Two prolines sit side by side on a loop of the target, ABM domain-containing protein, and give a binder a rigid, nonpolar surface to press against. The target and the starting binder, an 81-residue minibinder, had these sequences.

Target: MIYVVATLTIKPETRAEFIAAATACIAGTRKEPGNIAYDLHESVTDPSKMVFVEQWENAEALVPHRSTEHMKTFGRVAVQCMSAPPKIEIITPEKVDVR

Starting binder: SKEAREKVERLLKLFRKKAKEEKYATEEELKEFKEAVKSGGMPLKEALDELAEILGTGFVDPALFNVALELRDAYEKEKAQ

Predicted starting complex, target first:
């Protein structure tokens, strides 16, 4: 089981377009084999900062995810909205302690 | 030109392969790509869409992403005129 944290920097004026495209991408991604959780979060203090927090069964599940139509469609919109490369963190937790 | 178009297409194929292998484009490959697009090898919107597709994965080459932003900014400037 792995977590992915993708931090994206967008032009704030493109917020509505970005969220609409992300919403469609989220719906498609949640249907993929091996996806456990996938959602977009907005920073409340920085209108340019958007963060995907994802949970996958394993890293192999990310391989087909990269070539899905919903990811390709999202990528085209994201490039229009973004002002910097995203930071993608793939996290293999040693332990997850849920309280 | 046909020659510039063929170079753009070869470099896009290379970038797709590198993305699948989680490898980075070299500075020379990026320079050649930008020069070929600038020479009319591919319309800016088409080249941008191809790069956006490559970059829409979980592996993102930051330098290639910045080239996509350059093409986007050039395309937006072209449209505004």
């Amino acid at each position: 089981m792995i977590y992915v944290v993708a931090t994206l920097t967008i032009k704030p004026e493109t917020r509505a377009e970005f969220i609409a495209a992300a919403t469609a991408c989220i719906a498609g991604t949640r249907k993929e084999p091996g996806n456990i959780a996938y959602d977009l979060h907005e920073s409340v203090t920085d209108p340019s900062k958007m963060v995907f927090v994802e949970q996958w069964e394993n890293a192999e599940a990310l391989v087909p995810h990269r070539s899905t139509e919903h990811m390709k469609t999202f990528g085209r919109v994201a490039v229009q909205c973004m002002s910097a490369p995203p930071k993608i963190e793939i996290i293999t937790p040693e332990k997850v302690d849920v309280r | 030109s046909k020659e510039a178009r063929e170079k753009v297409e070869r470099l896009l194929k290379l970038f797709r392969k590198k993305a699948k292998e989680e490898k980075y484009a070299t500075e020379e490959e990026l320079k050649e790509f930008k020069e070929a697009v600038k020479s009319g090898g591919m319309p800016l919107k088409e080249a941008l869409d191809e790069l956006a597709e490559i970059l829409g994965t979980g592996f993102v080459d930051p330098a290639l992403f910045n080239v996509a932003l350059e093409l986007r900014d050039a395309y937006e400037k072209e449209k505004a005129q």

Those prolines are P85 and P86. On the target, they follow the loop residues M82, S83 and A84, with V79 and I88 adding further greasy surface. Around this patch lies positive charge: K11, R66, K72 and R76. The starting binder met the site with two helices. Helix 3 carried D49, A52, E53 and T57 towards the target's charged helices, while helix 4 laid F65, N66, L69 and R72 along the loop and its surroundings. Every structure and every verdict below was computed; no binding was measured in a laboratory.

Each variant was compared with the baseline, meaning the best design so far. A variant replaced the baseline only if it was predicted to bind better.

## N66Y with V67T

Predicted binding strength for the N66Y, V67T variant was higher than for the baseline, so it became the new baseline. Both positions lie on the binder's helix 4. N66 had packed against the target's P85, and Y66 kept that contact with a larger, aromatic side chain. Aromatic rings often suit proline, which may have helped. Position 67 had no steady target contact before or after, and the two mutations were never separated, so neither could claim the gain.

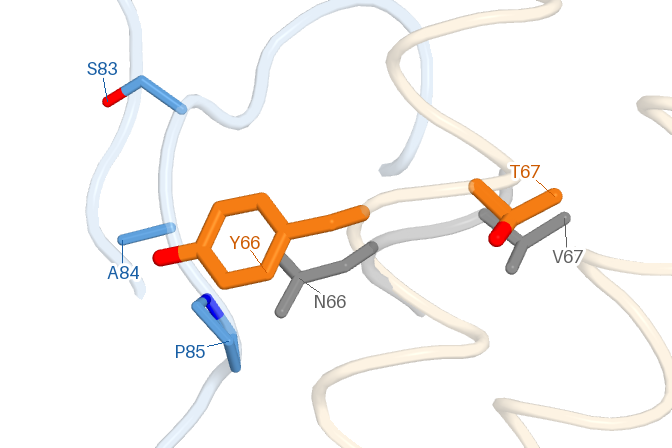
N66Y and V67T, with target residues S83, A84 and P85; the old side chains are gray, the new ones orange and the target's residues blue. Only one of the repeated predictions is pictured each time, with dashes for its possible hydrogen bonds; a bond that most other predictions lack is treated as absent in the text.

## F65M with Y66N

After F65M and Y66N, the binder was predicted to bind far more loosely, and the baseline stayed. On the binder's helix 4, F65 had packed on the target's M82, A84, P85 and P86; M65 kept all but A84. N66 made only slight contact with P85, where Y66 had packed firmly. The likely reason is the loss of two aromatic side chains beside the prolines, though the pair could not be split into separate effects.

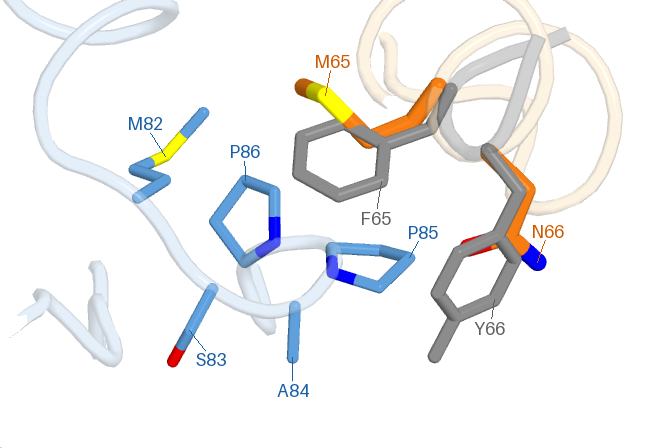
F65M and Y66N, with target residues M82, S83, A84, P85 and P86.

## A68Y

Computationally, the binder carrying A68Y bound comparably to the baseline, which was retained. A68, on the binder's helix 4, had little contact with the target's V79, while the much larger Y68 packed against it. Elsewhere, E22 gained a salt bridge with the target's R66, but D49 lost its packing on R76 and E53 its packing on K72. The new contact may simply have been offset by those losses.

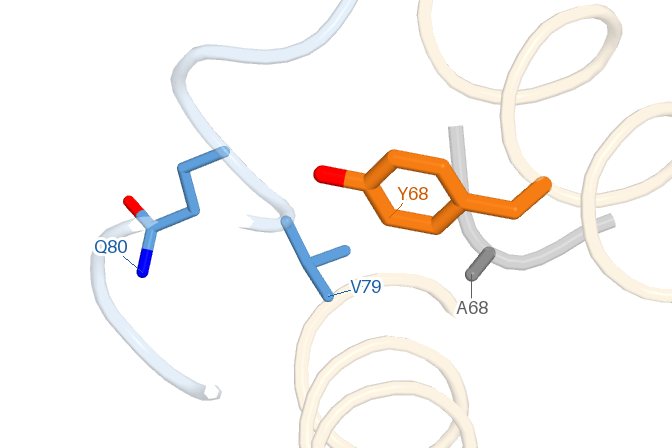
A68Y, with target residues V79 and Q80.

## D49E

Checked in silico, D49E looked like a downgrade, and the baseline was kept. D49 sits on the binder's helix 3, where it packed on the target's R76. E49 carried the same negative charge on a side chain one carbon longer, and it still packed on R76. The listed contacts therefore did not explain the predicted loss; the extra length may have fitted less well.

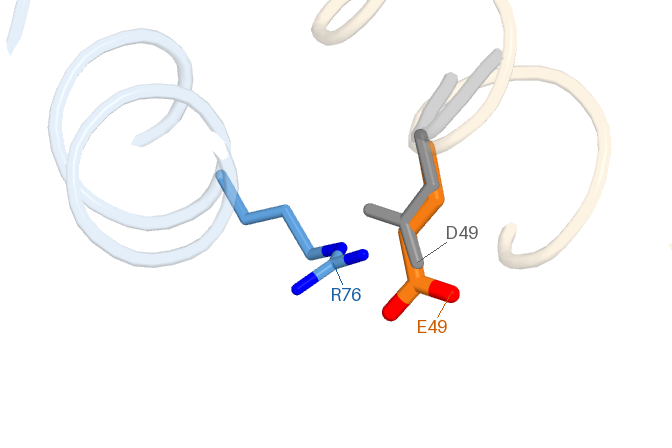
D49E, with target residue R76.

## G56D with L69D

The computed verdict on G56D with L69D was that the pair seemed to hurt binding badly, so the baseline was unchanged. G56, at the binder's helix 3, had only grazed the target's R66. L69, on helix 4, had packed on S83. The model placed neither new aspartate reliably, so their contacts could not be read. Putting a charge where a greasy leucine had been is a plausible cause, but G56D came with it and may have shared the blame.

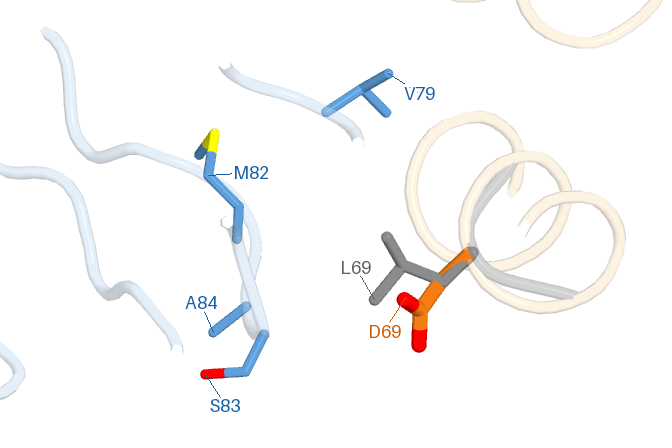
L69D, laid onto the earlier design's pose, with target residues V79, M82, S83 and A84.

## F65W

Following F65W, predicted binding to the target was enhanced, and W65 was carried forward in the new baseline. F65 had packed on the target's M82, A84, P85 and P86. W65 kept M82 and both prolines, and reached V79 in place of A84. Nearby, the binder's L69 picked up A84 and V60 packed on I88. Tryptophan's larger aromatic surface probably suited this nonpolar patch.

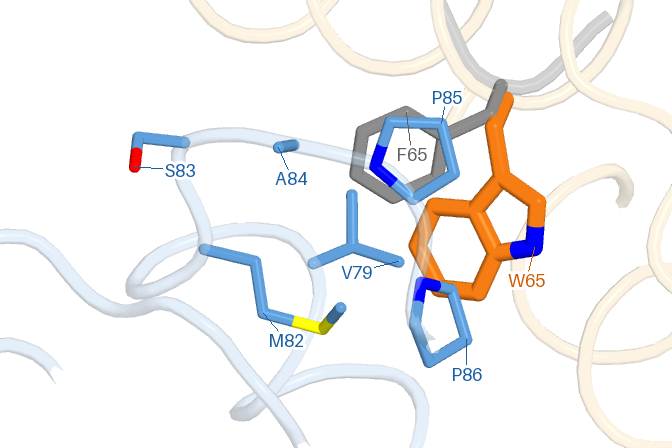
F65W, with target residues V79, M82, S83, A84, P85 and P86.

## G56D with L69G

Predicted binding strength for the G56D, L69G variant was far lower than for the baseline, which stayed in place. In the baseline, L69 packed on the target's S83 and A84, and G56 lightly touched R66. Again, neither replacement was placed with confidence. Glycine has no side chain to fill leucine's space, which may explain much of the loss. Because G56D was present once more, the effect of position 69 was still not isolated.

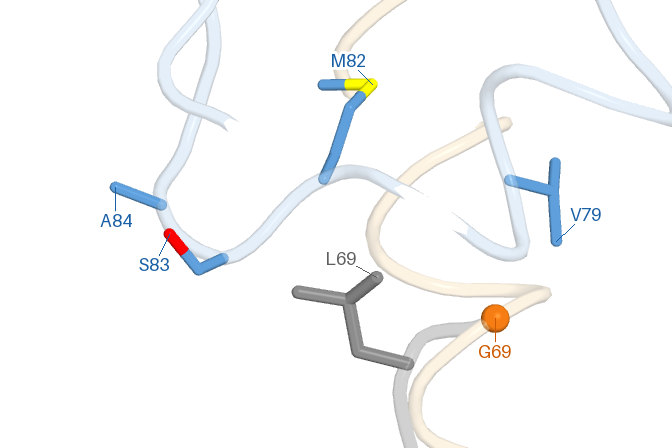
L69G, with target residues V79, M82, S83 and A84.

## E53R with E76H

After E53R and E76H, the binder was predicted to bind much more loosely, so the baseline did not change. E53, on the binder's helix 3, had packed on the target's K72; R53 made no steady contact. E76, on helix 4, had formed a salt bridge with K11; H76 hydrogen-bonded to Q80 instead. Placing a positive side chain near K72 and R76 invited repulsion, a likely contributor, but the two mutations were tested only together.

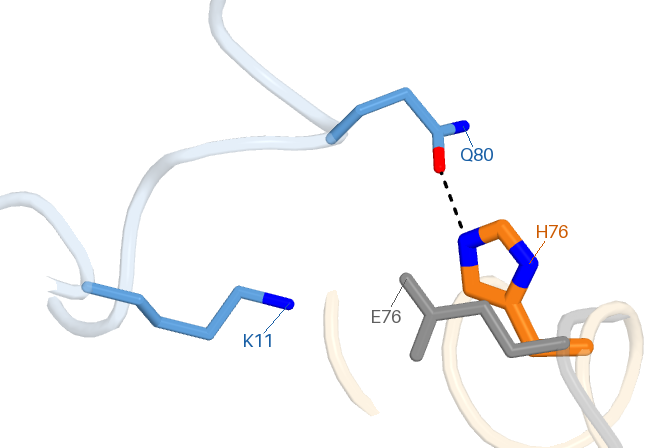
E76H, with target residues K11 and Q80.

## T57I with E76Y

Computationally, the binder carrying T57I and E76Y bound unfavorably compared with the baseline, which was kept. The backbone of T57, on the binder's helix 3, had hydrogen-bonded to the target's R66; I57 barely met that residue. On helix 4, Y76 packed on and hydrogen-bonded to Q80, but the salt bridge between E76 and K11 was gone. Losing that charge pairing may have mattered, although T57I could equally have contributed.

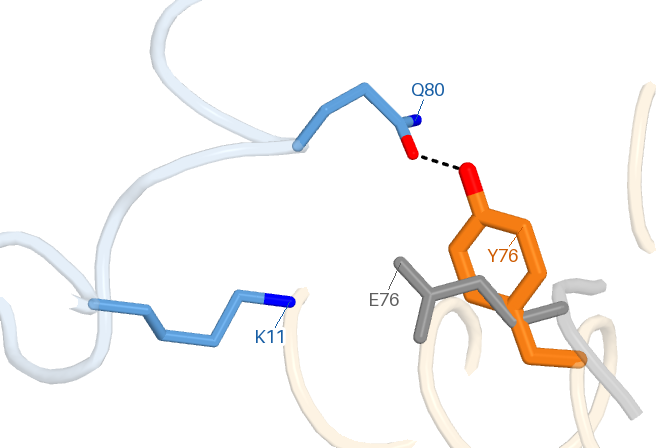
E76Y, with target residues K11 and Q80.

## E53D with P62E

Checked in silico, E53D with P62E looked like an upgrade, and both mutations entered the new baseline. On the binder's helix 3, E53 had packed on the target's K72, whereas the shorter D53 formed a salt bridge with R76. At the other position, on helix 4, E62 packed on P85, which P62 had only skimmed. T57's backbone hydrogen bond to R66 was lost. The new charge pairing was a reasonable explanation, but the gain belonged to the pair.

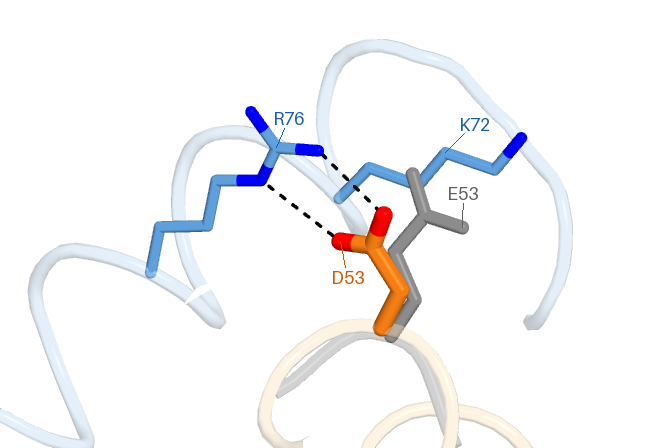
E53D, with target residues K72 and R76.

## A52V

The computed verdict on A52V was that it seemed to hurt binding, so the baseline remained. A52, on the binder's helix 3, packed on the target's R76 and V79. V52 kept both and added G75, yet D49 lost its packing on R76 and W65 its packing on V79. The bulkier side chain may have disturbed its neighbors, making the local gain a poor trade.

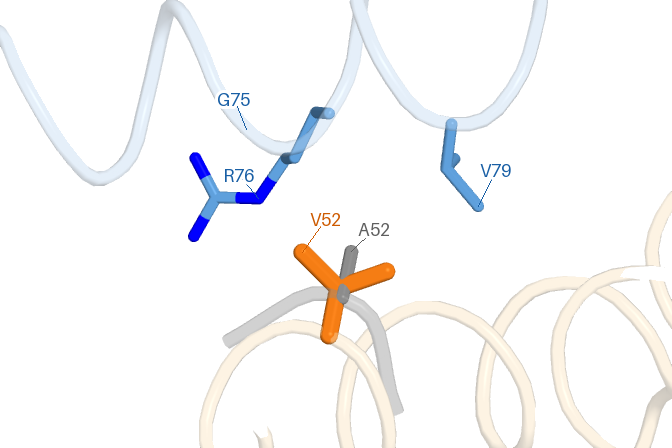
A52V, with target residues G75, R76 and V79.

## W65F

Following W65F, predicted binding was essentially unaltered, and the baseline kept its tryptophan. F65 packed on the target's M82, A84, P85 and P86, recovering A84 but giving up V79. The binder's L69 lost its own contact with A84. Both aromatic side chains covered the prolines, which may be why they came out level here. This tempered the earlier gain from F65W: the preference for tryptophan was not firm.

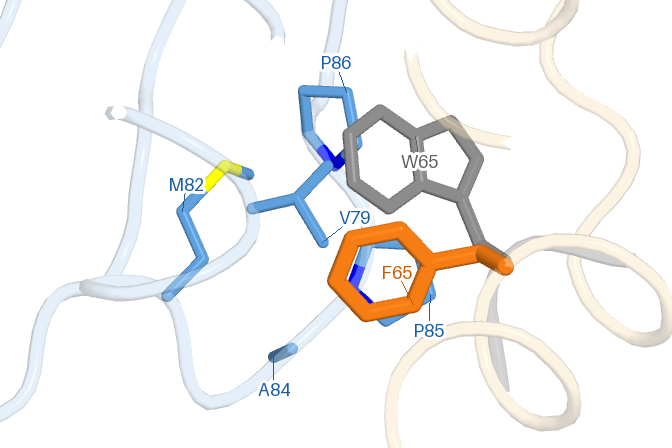
W65F, with target residues V79, M82, A84, P85 and P86.

## V60A

Predicted binding strength for the V60A variant was far lower than for the baseline, which was retained. V60 sits on a binder loop and packed on the target's I88. The smaller A60 made no steady contact, and L69 lost its packing on S83. D49 gained a salt bridge with R76, but this did not rescue the prediction. Lost nonpolar contact at I88 was the likeliest cause.

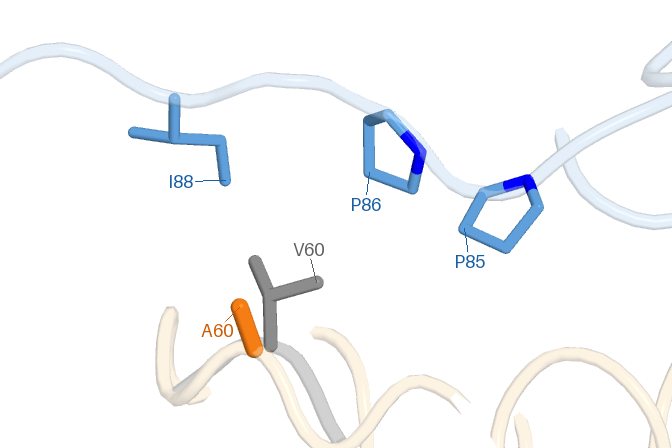
V60A, with target residues P85, P86 and I88.

## R72N

After R72N, the binder was predicted to bind about as before, so the baseline was not replaced. R72, on the binder's helix 4, packed on the target's Q80 and hydrogen-bonded to the backbone of V79, Q80 and M82, despite lying near the like-charged K11. N72 kept the packing and hydrogen bonding at Q80 only. The salt bridge between E76 and K11 also disappeared. Removing the like charge near K11 may have compensated for these losses.

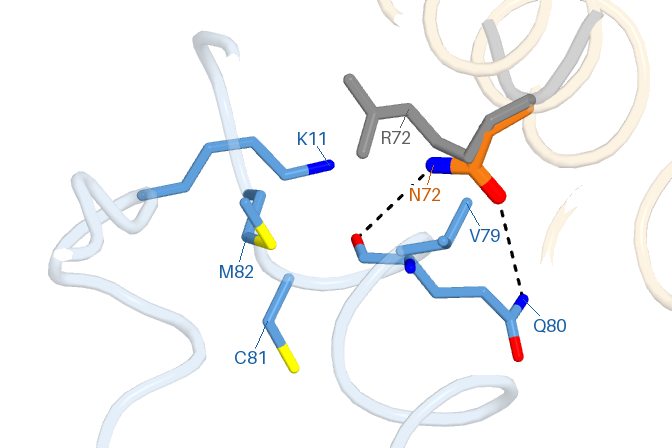
R72N, with target residues K11, V79, Q80, C81 and M82.

## G58M with R72E

Computationally, the binder carrying G58M and R72E bound far less favorably than the baseline, which stayed. On a binder loop, M58 packed on the target's L62, R66 and I88, where G58 had made only slight contact. On helix 4, E72 gained a salt bridge with K11 but lost R72's hydrogen bonds to the target backbone and its packing on Q80. Those losses may have outweighed the new charge pairing, though G58M could also have done harm.

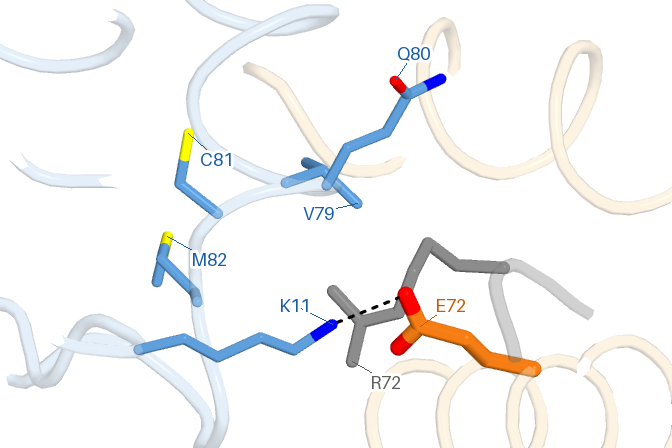
R72E, with target residues K11, V79, Q80, C81 and M82.

## E62I with R72L

Checked in silico, E62I with R72L looked like a severe downgrade, and the baseline held. E62 had packed on the target's P85, while R72 had hydrogen-bonded to the backbone around Q80. Neither I62 nor L72 was placed reliably, so no new contacts could be described. Leucine's side chain cannot hydrogen-bond, a probable handicap at position 72, but the separate effects remained unknown.

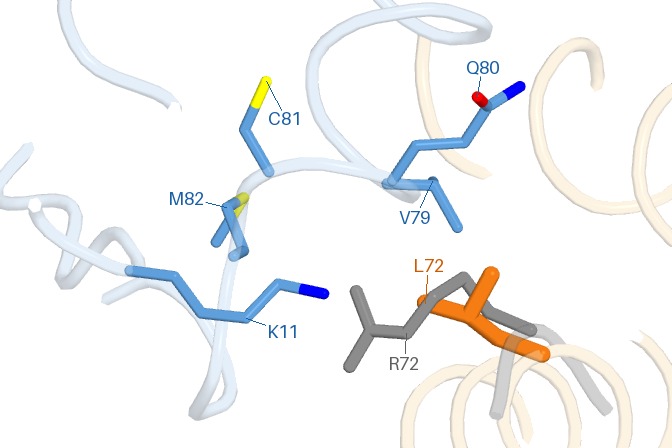
R72L, with target residues K11, V79, Q80, C81 and M82.

## D53S with E62D

The computed verdict on D53S with E62D was that the pair seemed to hurt binding, so the baseline was kept. D53 had formed a salt bridge with the target's R76; the uncharged S53 made no steady contact, and D49 lost its packing on R76 too. D62 still packed on P85, as E62 had. The missing charge pairing was the clearest candidate, without ruling out a cost from the shorter side chain at 62.

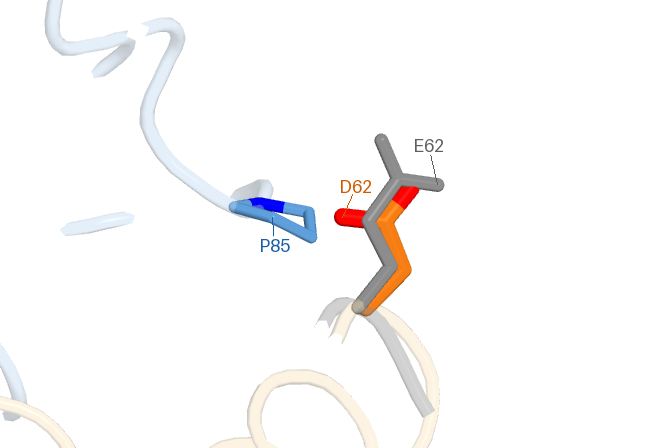
E62D, with target residue P85.

## The final design

The overall best was the baseline set by E53D with P62E, which also carried N66Y, V67T and F65W. It was predicted to bind far better than the starting design.

Final binder: SKEAREKVERLLKLFRKKAKEEKYATEEELKEFKEAVKSGGMPLKEALDELADILGTGFVDEALWYTALELRDAYEKEKAQ

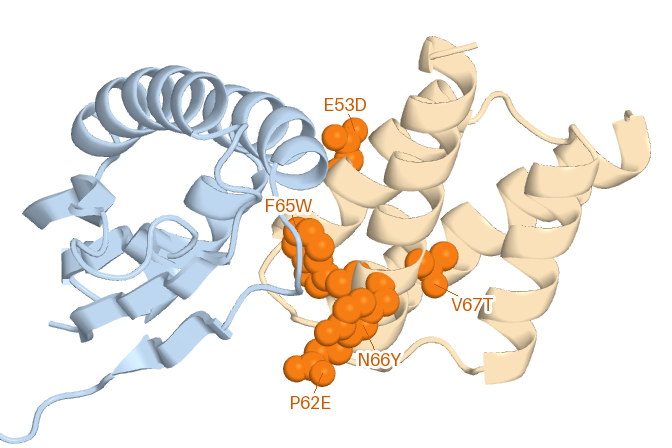
The whole final complex, with the target pale blue, the binder pale orange and the side chains that differ from the start shown as orange spheres.

## What this target wants from a binder

The predictions favored a broad nonpolar contact around the target's P85 and P86. Binder position 65 called for a large aromatic side chain, with W and F close to each other. Y was favored at 66, though its evidence always came from paired mutations. V60 deserved to be kept against I88, since trimming it alone was costly. L69 also looked worth keeping beside S83 and A84, but both of its replacements were tested alongside G56D.

Near R76, the predictions favored a short acid at 53, with the caveat that every change there had a partner. D49 and A52 were best left alone: even modest enlargement was unfavorable. E62 was part of the best design, yet its own contribution was unresolved.

At 72, a polar side chain able to hydrogen-bond near Q80 seemed suitable, as R and N came out level; E and L fared badly, each in company. E76 could pair with K11, but losing that bridge in the R72N variant carried no clear penalty. Position 68 tolerated either A or Y.

The main things to avoid were shrinking the greasy contacts, adding positive charge near K72 and R76, and assuming that a new contact must improve binding.